User: The target is the molybdopterin synthase catalytic subunit from Desulfatibacillum.

Target sequence: MGVTAFTTEEPFDLQGFMDRFREAEDDSTGTIVMHHGKVKRPGKVVRDFSRVLLEPVLPSPEKDMQQIGQNILKKYGLNQVFIVHRIGEVHARDDVLFVAVSAVTRDIAFSGCADIVDAIKEEKILRLVEVP

Starting minibinder: DYGDALVVVRYDPYYNQYEVYIFEDDDDHFKDIWYMIVDADSDDDLENLLAWLRDKFKRVIVVN

Predicted complex (target, then binder):
Amino acid sequence: MGVTAFTTEEPFDLQGFMDRFREAEDDSTGTIVMHHGKVKRPGKVVRDFSRVLLEPVLPSPEKDMQQIGQNILKKYGLNQVFIVHRIGEVHARDDVLFVAVSAVTRDIAFSGCADIVDAIKEEKILRLVEVP
Amino acid sequence: DYGDALVVVRYDPYYNQYEVYIFEDDDDHFKDIWYMIVDADSDDDLENLLAWLRDKFKRVIVVN
């Protein structure tokens, strides 16, 4: 019951993430919300990129994501927060960000998940580089 | 802000839950996909869920 946050260089095991998330599910949970970010093409800087590099800008991206999750878990009274960010080399259609939250009601679950995603994007914890 | 999103709702009778898939495409580097699992507590929960979704999203489809 709380916040899980980590990075990985490996392709996402989405079923495994969901299994870990549901294993700790609280009986009061009425809604689960998940956000799933994927690399898309055409790119913003390099339209026809061959690959994308996801590089930490800050020294401890996992600690930063953990703090974001804790702040928003407390703000909305969420039951669980689960955050995974990909690092390293990825390609179009690869998974980059997985955020799951659980809460008593759908309003706070959706708002909490959306706020976490926005905070991660706004703090620019990782840099995205599109490579030709 | 969710004007281009497509929302698909289906009911899972085994778990008595609504599954909500939200497909959002914006100018960011990512294609954003949201998924919600919402418990069905009463007979009018679908109407309430759809009203909530249609307040946030323009394109909401129910599938059987």
């Amino acid at each position: 019951m709380g916040v899980t946050a980590f990075t990985t260089e490996e392709p996402f095991d989405l079923q495994g993430f969901m299994d870990r998330f549901r294993e700790a599910e609280d009986d009061s949970t009425g809604t689960i919300v998940m956000h799933h970010g994927k690399v898309k093409r055409p790119g913003k800087v390099v339209r026809d990129f061959s690959r994308v590099l996801l590089e930490p800008v800050l020294p401890s991206p996992e600690k930063d994501m953990q703090q974001i999750g804790q702040n928003i878990l407390k703000k909305y009274g969420l039951n669980q927060v689960f955050i995974v960010h990909r690092i390293g080399e990825v390609h179009a259609r690869d998974d980059v960000l997985f955020v799951a939250v659980s809460a008593v009601t759908r309003d706070i679950a959706f708002s909490g998940c959306a706020d976490i995603v926005d905070a991660i994007k706004e703090e620019k914890i990782l840099r995205l580089v599109e490579v030709p | 802000d969710y004007g281009d999103a497509l929302v698909v709702v289906r009911y899972d009778p085994y778990y008595n839950q609504y599954e909500v898939y939200i497909f959002e495409d914006d100018d960011d580097h990512f294609k954003d996909i949201w998924y919600m699992i919402v418990d069905a507590d009463s007979d009018d929960d679908l109407e309430n869920l759809l009203a909530w979704l249609r307040d946030k999203f323009k394109r909401v489809i129910v599938v059987n």

Advisor: All the structures and effects discussed here come from computer prediction, not from measurement.

User: Round 1 is D26A. The binder's loop residue Asp26 hydrogen-bonds to target Lys40 through a backbone contact. What does alanine do?

Advisor: The calculation is essentially indifferent, so the parent stays. Ala26 keeps no lasting contact with the target, which suggests that this bond contributes little.

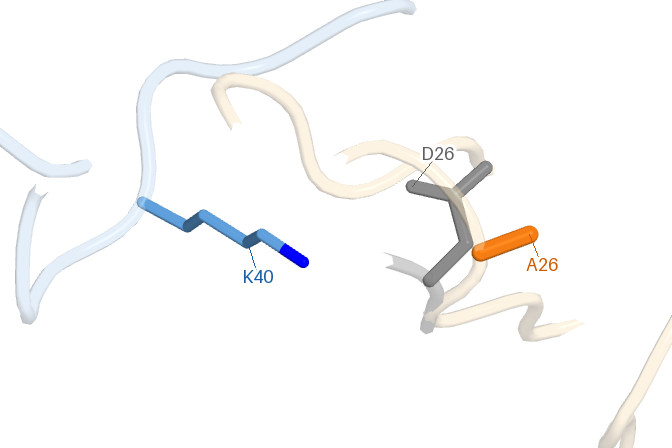
D26A beside target Lys40, with the old side chain in gray, the new one in orange and target residues in blue. Only one of the repeated predictions is pictured each time, with dashes for its possible hydrogen bonds; the description keeps to bonds found in a majority of the models.

User: Round 2 is D28N/F30L/Y35T/F57L. In the binder, Asp28 grazes target Lys40, Phe30 rests against target Val96, Lys121 and Leu128, Tyr35 pairs with target Met34, and Phe57 meets target Phe110.

Advisor: The set is disfavored by the calculation and is dropped. The binder can no longer be placed reliably. Shrinking three aromatic side chains may remove too much packing, but no single mutation can be blamed.

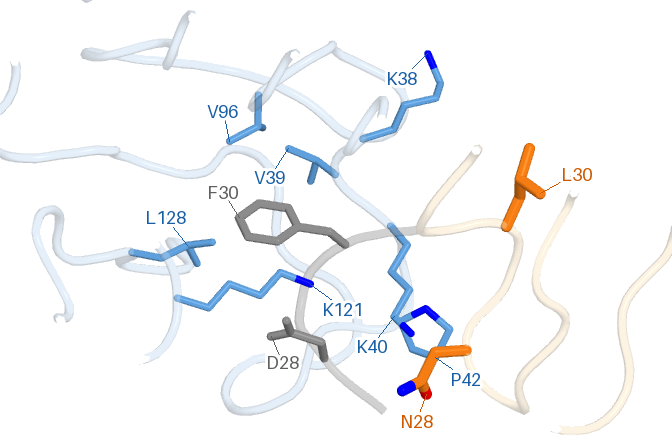
F30L and D28N laid onto the parent's pose, near target Lys40, Val96, Lys121 and Leu128.

User: Round 3 takes Phe30 again, in F30M/K31E. Its neighbor Lys31, in the binder's third strand, pairs backbones with target Lys38.

Advisor: Predicted binding is about level, and the parent is kept. Met30 touches target Lys38, Val96 and Lys121 and gains a backbone hydrogen bond with Lys40, but misses Leu128. Glu31 preserves the pairing and leans on Lys40. The gains and losses may cancel.

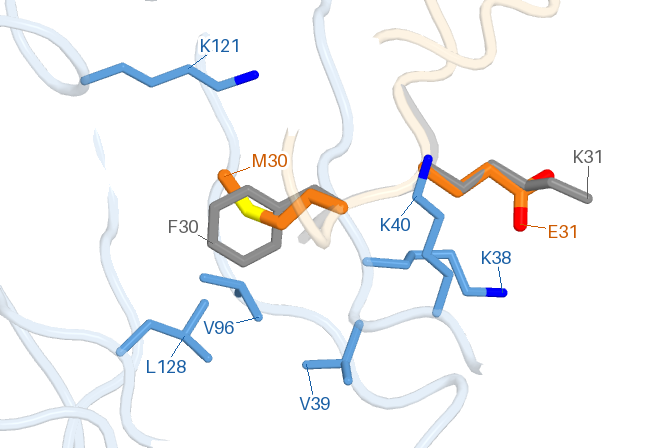
F30M/K31E among target Lys38, Lys40, Val96, Lys121 and Leu128.

User: What about Q17E/S42K in round 4? Neither Gln17, in the binder's second strand, nor Ser42, in a loop, has a steady target contact.

Advisor: This pair is predicted to strengthen binding and becomes the parent. Glu17 forms a salt bridge with target Arg22, and Lys42 hydrogen-bonds to the backbone of target Asp27. Binder Asp43 also settles against target Gly30, Thr31 and Thr105. The new polar links probably extend the interface, though their shares cannot be separated.

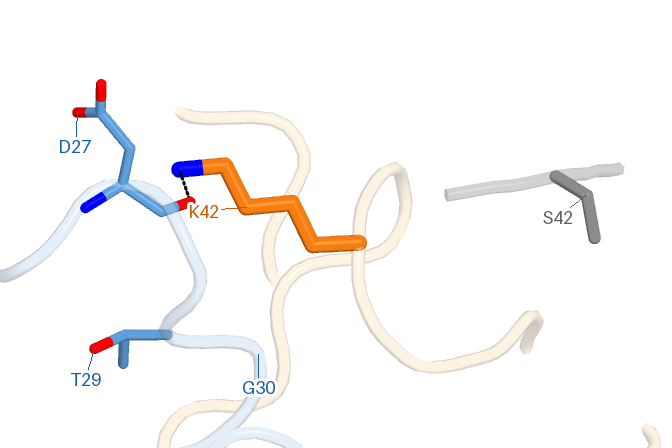
S42K near target Asp27, Thr29 and Gly30, with the old binder laid onto the new pose.

User: Round 5 is D44N. The binder's loop residue Asp44 lies against target Arg106 in a salt bridge.

Advisor: The calculation disfavors it, so Asp44 stays. Asn44 still hydrogen-bonds to Arg106, but binder Lys42 loses target Asp27, and binder Asp43 loses target Gly30 and Thr31. The negative charge seems to help hold this whole loop in place.

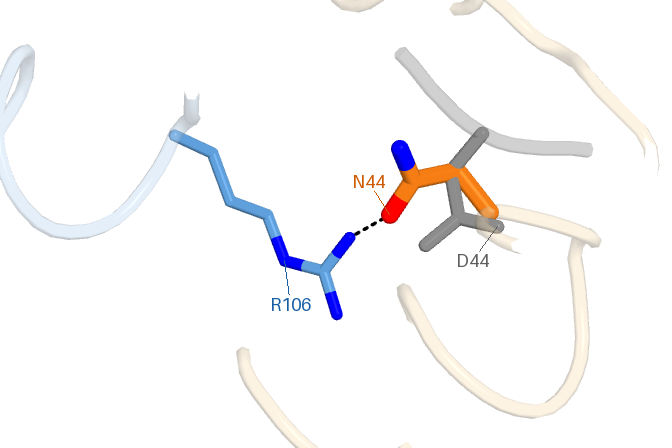
D44N next to target Arg106.

User: Round 6 is I22K/F57L. Ile22, in the binder's second strand, just brushes target Phe110, while the loop residue Phe57 sits against it.

Advisor: Predicted binding weakens sharply, and both are discarded. No dependable pose emerges. A charge beside this hydrophobic patch could be costly, as could the lost ring. F57L also appears in the disfavored round 2, but never alone.

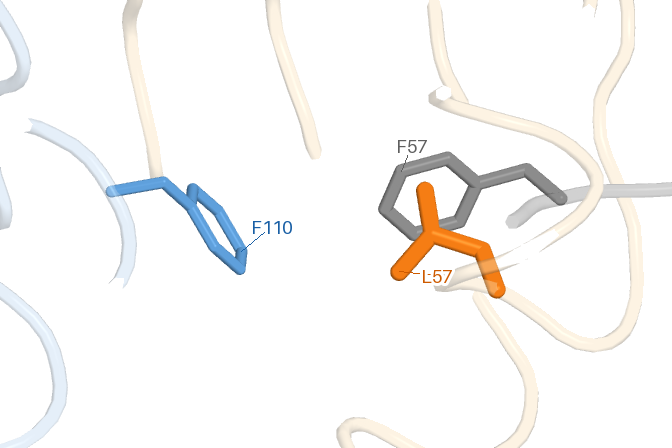
F57L beside target Phe110.

User: In round 7, E17I/K31V, binder Glu17 starts with its salt bridge to target Arg22. Binder Lys31 only skims target His36, Gly37, Lys38 and Lys40 in this parent.

Advisor: The pair is strongly disfavored by the calculation and is not kept. The binding position becomes uncertain. Isoleucine cannot make the salt bridge, which is a plausible cause, but valine may contribute too.

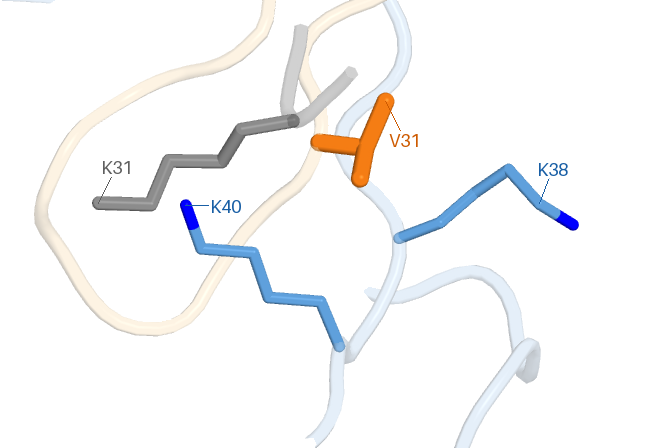
K31V near target Lys38 and Lys40.

User: Round 8 is W52R. Trp52, on the binder's helix, lies against target Arg106, Asp107 and Phe110 and hydrogen-bonds to Asp107.

Advisor: This is predicted to weaken binding greatly, so Trp52 remains. The variant has no reliable pose. Arginine could in principle pair with Asp107, but it probably cannot replace the broad indole surface, and it brings positive charge close to Arg106.

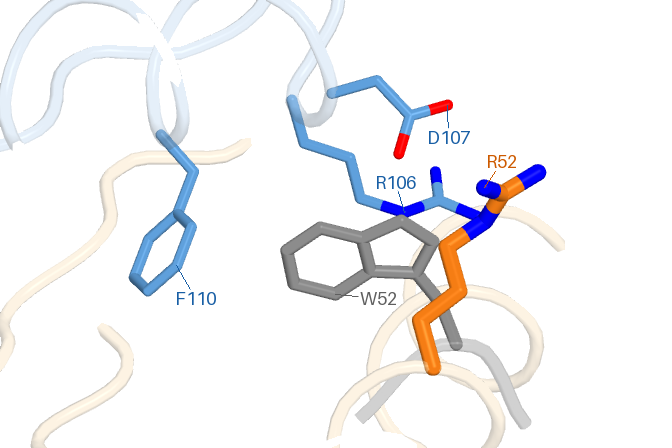
W52R laid onto the parent's pose, with target Arg106, Asp107 and Phe110.

User: And Y2W in round 9? The binder's loop residue Tyr2 touches target Phe110 in the starting design but has no steady contact in this parent.

Advisor: The calculation favors it, and it is carried forward. Trp2 reaches Phe110, probably because its larger ring spans the gap. Elsewhere, binder Asp28 gains a backbone hydrogen bond with target Lys40 and a salt bridge with target Lys121.

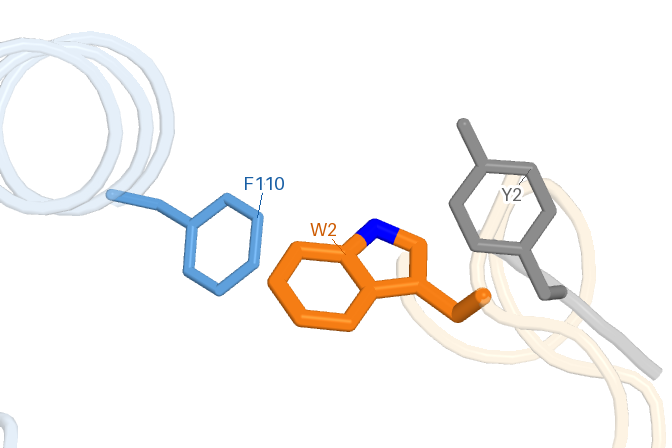
Y2W beside target Phe110.

User: Round 10 is N48Q. Asn48, in the binder's helix, has a backbone hydrogen bond with target Arg106.

Advisor: Predicted binding hardly moves, and the parent stands. Gln48 makes only glancing contact with Arg106, so that bond appears dispensable here.

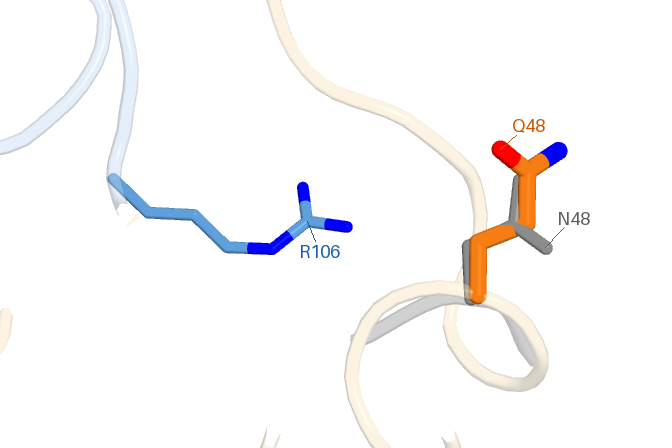
N48Q next to target Arg106.

User: Round 11 is K31F/D43W. Binder Lys31 pairs with target Lys38. The binder's loop residue Asp43 touches target Gly30 and Thr105, hydrogen-bonds to Thr31 and the Arg106 backbone, and forms a salt bridge with Arg106.

Advisor: Together they are predicted to weaken binding and are set aside. Phe31 keeps the pairing and touches target Lys40, but Trp43 retains only Gly30. Binder Lys56 gains a salt bridge with target Asp107, while binder Asp28 loses target Lys121 and binder Asp44 packs less against Arg106. Losing the polar network at 43 is a likely cause, though it is not isolated.

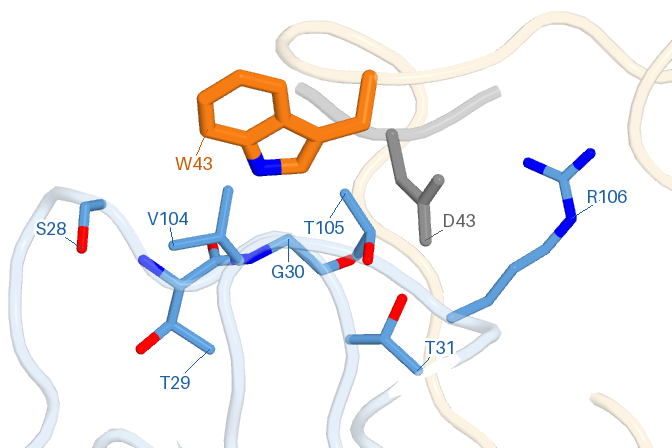
D43W among target Gly30, Thr31, Thr105 and Arg106.

User: Round 12 is I37W. Ile37, in the binder's third strand, pairs backbones with target Ile32 and touches target Met34.

Advisor: It is heavily disfavored by the calculation, so Ile37 stays. No trustworthy pose is found. Tryptophan may be too bulky to fit while the strands remain paired.

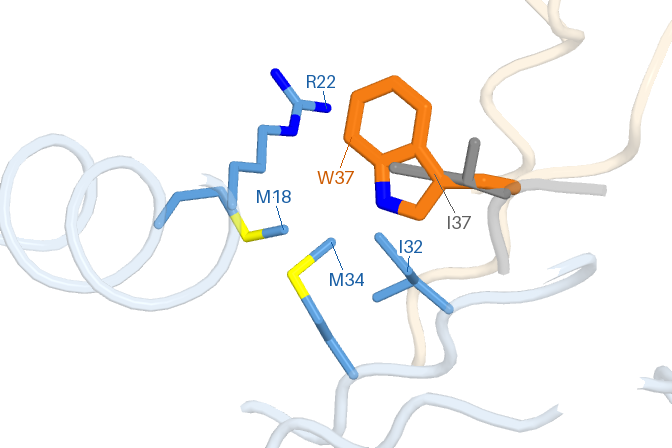
I37W near target Met18, Arg22, Ile32 and Met34.

User: Round 13 is Y35L, on the same strand. Binder Tyr35 meets target Met34 through both backbone hydrogen bonds and packing.

Advisor: Leucine is predicted to strengthen binding and joins the parent. It makes the same contacts, so they do not explain the gain. A compact nonpolar side chain may suit methionine better; the threonine of round 2 comes with too many other changes to test that idea.

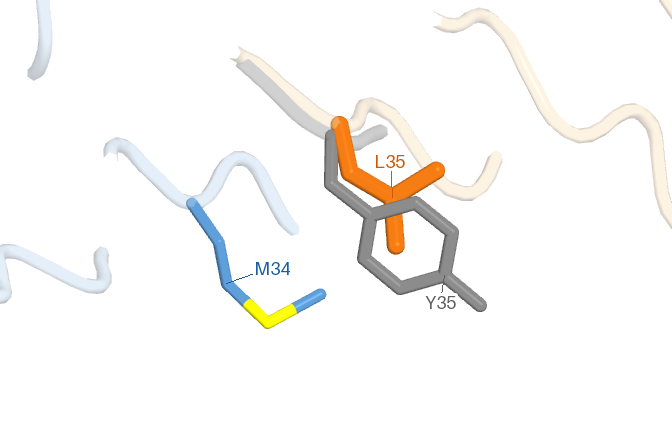
Y35L against target Met34.

User: What does I33T do in round 14? Binder Ile33 pairs backbones with target His36.

Advisor: It is favored by the calculation and is kept. Thr33 maintains the pairing, while binder Asn- or Asp-type polar contact at position 32 shifts: Asp32 loses its hydrogen bond to target His35. The contacts offer no clear reason for the gain, though threonine keeps the branched shape that suits a strand while adding polarity.

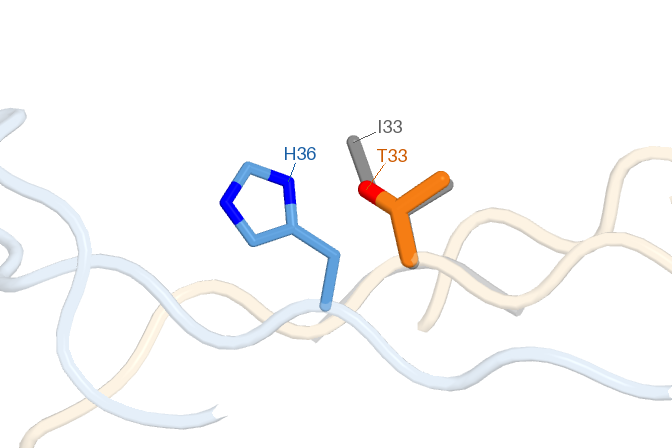
I33T beside target His36.

User: Round 15 is K31D/D32N. Binder Lys31 pairs with target Lys38, and binder Asp32 rests on target His35 and forms a salt bridge with target Lys121.

Advisor: The pair is predicted to strengthen binding, giving a new parent. Asp31 keeps the pairing and touches target Lys40, while Asn32 stays on His35 without the salt bridge. An acid may suit the nearby target lysines, but Glu31 brings no net gain alongside F30M in round 3, so charge is only a tentative explanation.

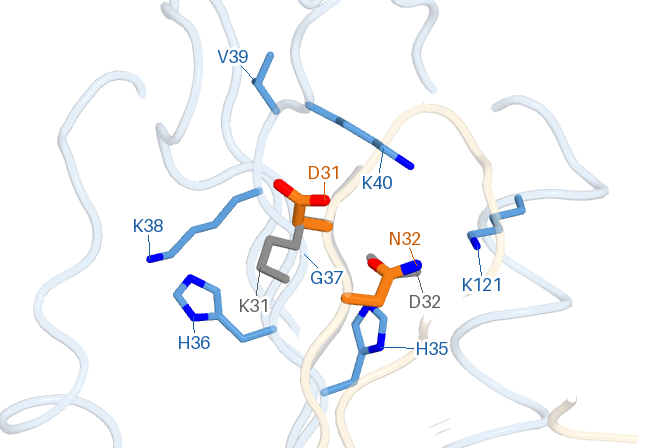
K31D/D32N near target His35, Lys38, Lys40 and Lys121.

User: Round 16 is M36I. Met36, in the binder's third strand, contacts target Val33 and Phe110.

Advisor: Predicted binding weakens by a large margin, and the parent keeps Met36. Ile36 touches the same residues, but the surroundings shift. Binder Asp39 loses its pairing and packing with target Gly30, and binder Ile22 leaves Phe110. Binder Tyr15, Asn32 and Trp34 gain contacts with target Arg22, His35 and Phe110, respectively. In this parent, the branched side chain may loosen the end of the paired strand.

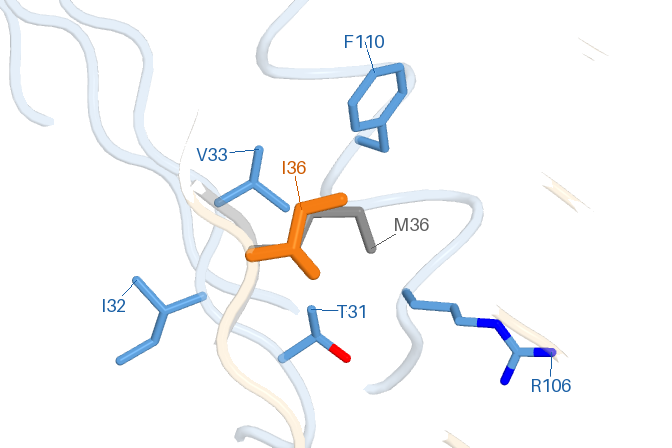
M36I with target Val33, Arg106 and Phe110.

User: Round 17 is D4N, at a binder loop position with no steady target contact.

Advisor: The calculation strongly disfavors it, so Asp4 stays. Asn4 also makes no lasting contact, and the only change is a hydrogen bond gained between binder Asn32 and target His35. The contacts do not explain this result.

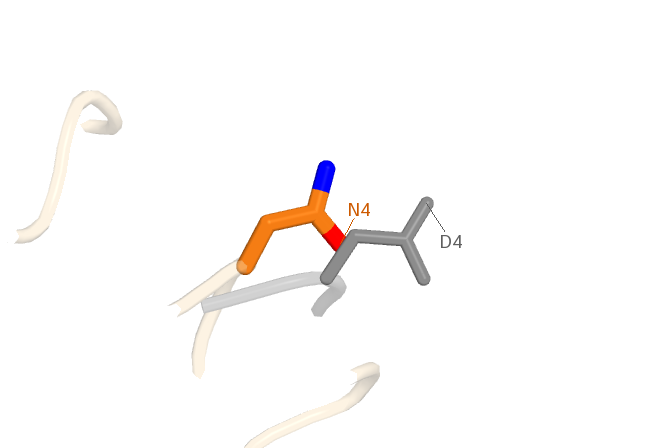
D4N, with no target residue close enough to be drawn.

User: Round 18 is D28E. The binder's loop residue Asp28 now only grazes target Lys40.

Advisor: The prediction is about unchanged, and the mutation is not adopted. Glu28 reaches target Lys44 and forms a salt bridge, but an exposed ion pair may add little because water competes for both charges.

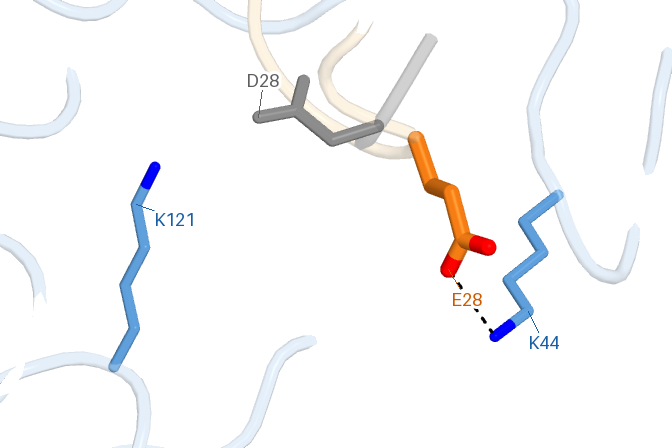
D28E near target Lys44 and Lys121.

User: Round 19 is E19L/M36I/D41E/N48G. Binder Glu19, in the second strand, and Asp41, in a loop, have no steady target contacts. Met36 touches target Val33 and Phe110, and Asn48 has its backbone hydrogen bond with target Arg106.

Advisor: The combination is favored by the calculation and is carried forward. Leu19 and Glu41 stay clear of the target, while Ile36 and Gly48 preserve the old contacts. Binder Lys42 gains target Thr29 and binder Lys56 gains Phe110, though binder Asp44 loses its salt bridge to Arg106. Since M36I alone is strongly disfavored, its companions apparently accommodate or outweigh it, but which of them matters is unknown.

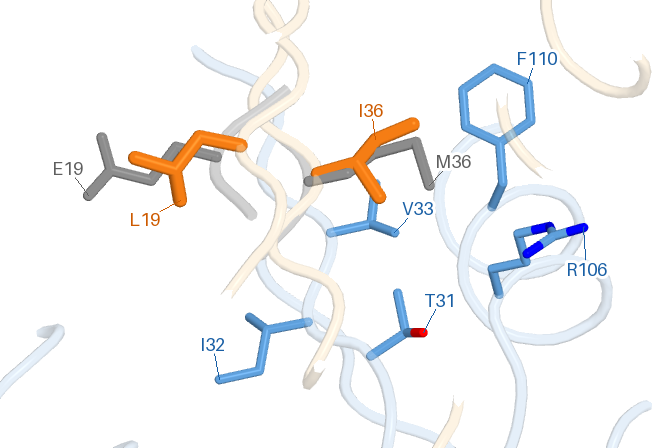
M36I and E19L, with target Val33, Arg106 and Phe110.

User: Which design is best overall?

Advisor: The round 19 design, which has a confidently modelled interface and is predicted to bind far better than the start. It carries Y2W/Q17E/E19L/K31D/D32N/I33T/Y35L/M36I/D41E/S42K/N48G.

Final sequence: DWGDALVVVRYDPYYNEYLVYIFEDDDDHFDNTWLIIVDAEKDDDLEGLLAWLRDKFKRVIVVN

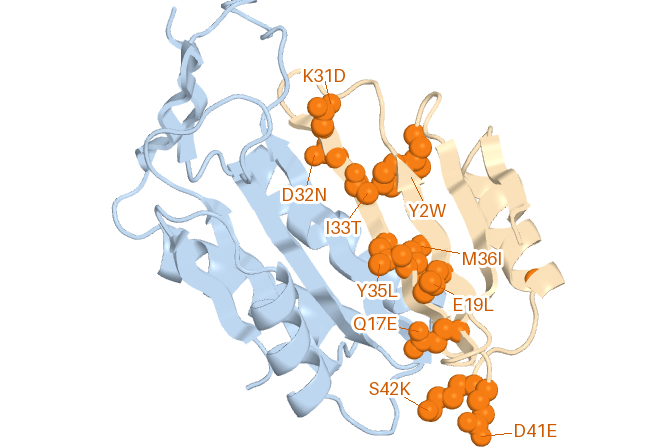
The final complex, with the target in pale blue, the binder in pale orange and side chains that differ from the start as orange spheres.

User: What does this target want from a binder?

Advisor: The predictions favor a strand pairing along the target's own, with binder positions 29, 31, 33, 35, 37 and 39 bonding backbones with target Lys40, Lys38, His36, Met34, Ile32 and Gly30. Modest side chains suit it: threonine at 33, and leucine at 35 and isoleucine at 37 against Met34. Aspartate at 31 is favored together with asparagine at 32.

The modelled hydrophobic anchors are binder Phe30, against target Val96, Lys121 and Leu128, and binder Trp34, against target His35, Cys113, Ala114 and Val117, although Trp34 is never varied. Target Phe110 takes large nonpolar neighbors, especially binder Trp2 and Trp52, supported by Ile22 and position 36, where isoleucine depends on context. At the polar edge, the predictions favor binder acids at 43 and 44 near target Arg106, and Glu17 together with Lys42.

They disfavor arginine at 52, tryptophan at 37, and neutralizing binder Asp44 or, for unclear reasons, Asp4. Combinations that include Leu57, Lys22, Ile17 or Trp43 also fare poorly. An added contact does not ensure a predicted gain, so each mutation needs judging in its own parent.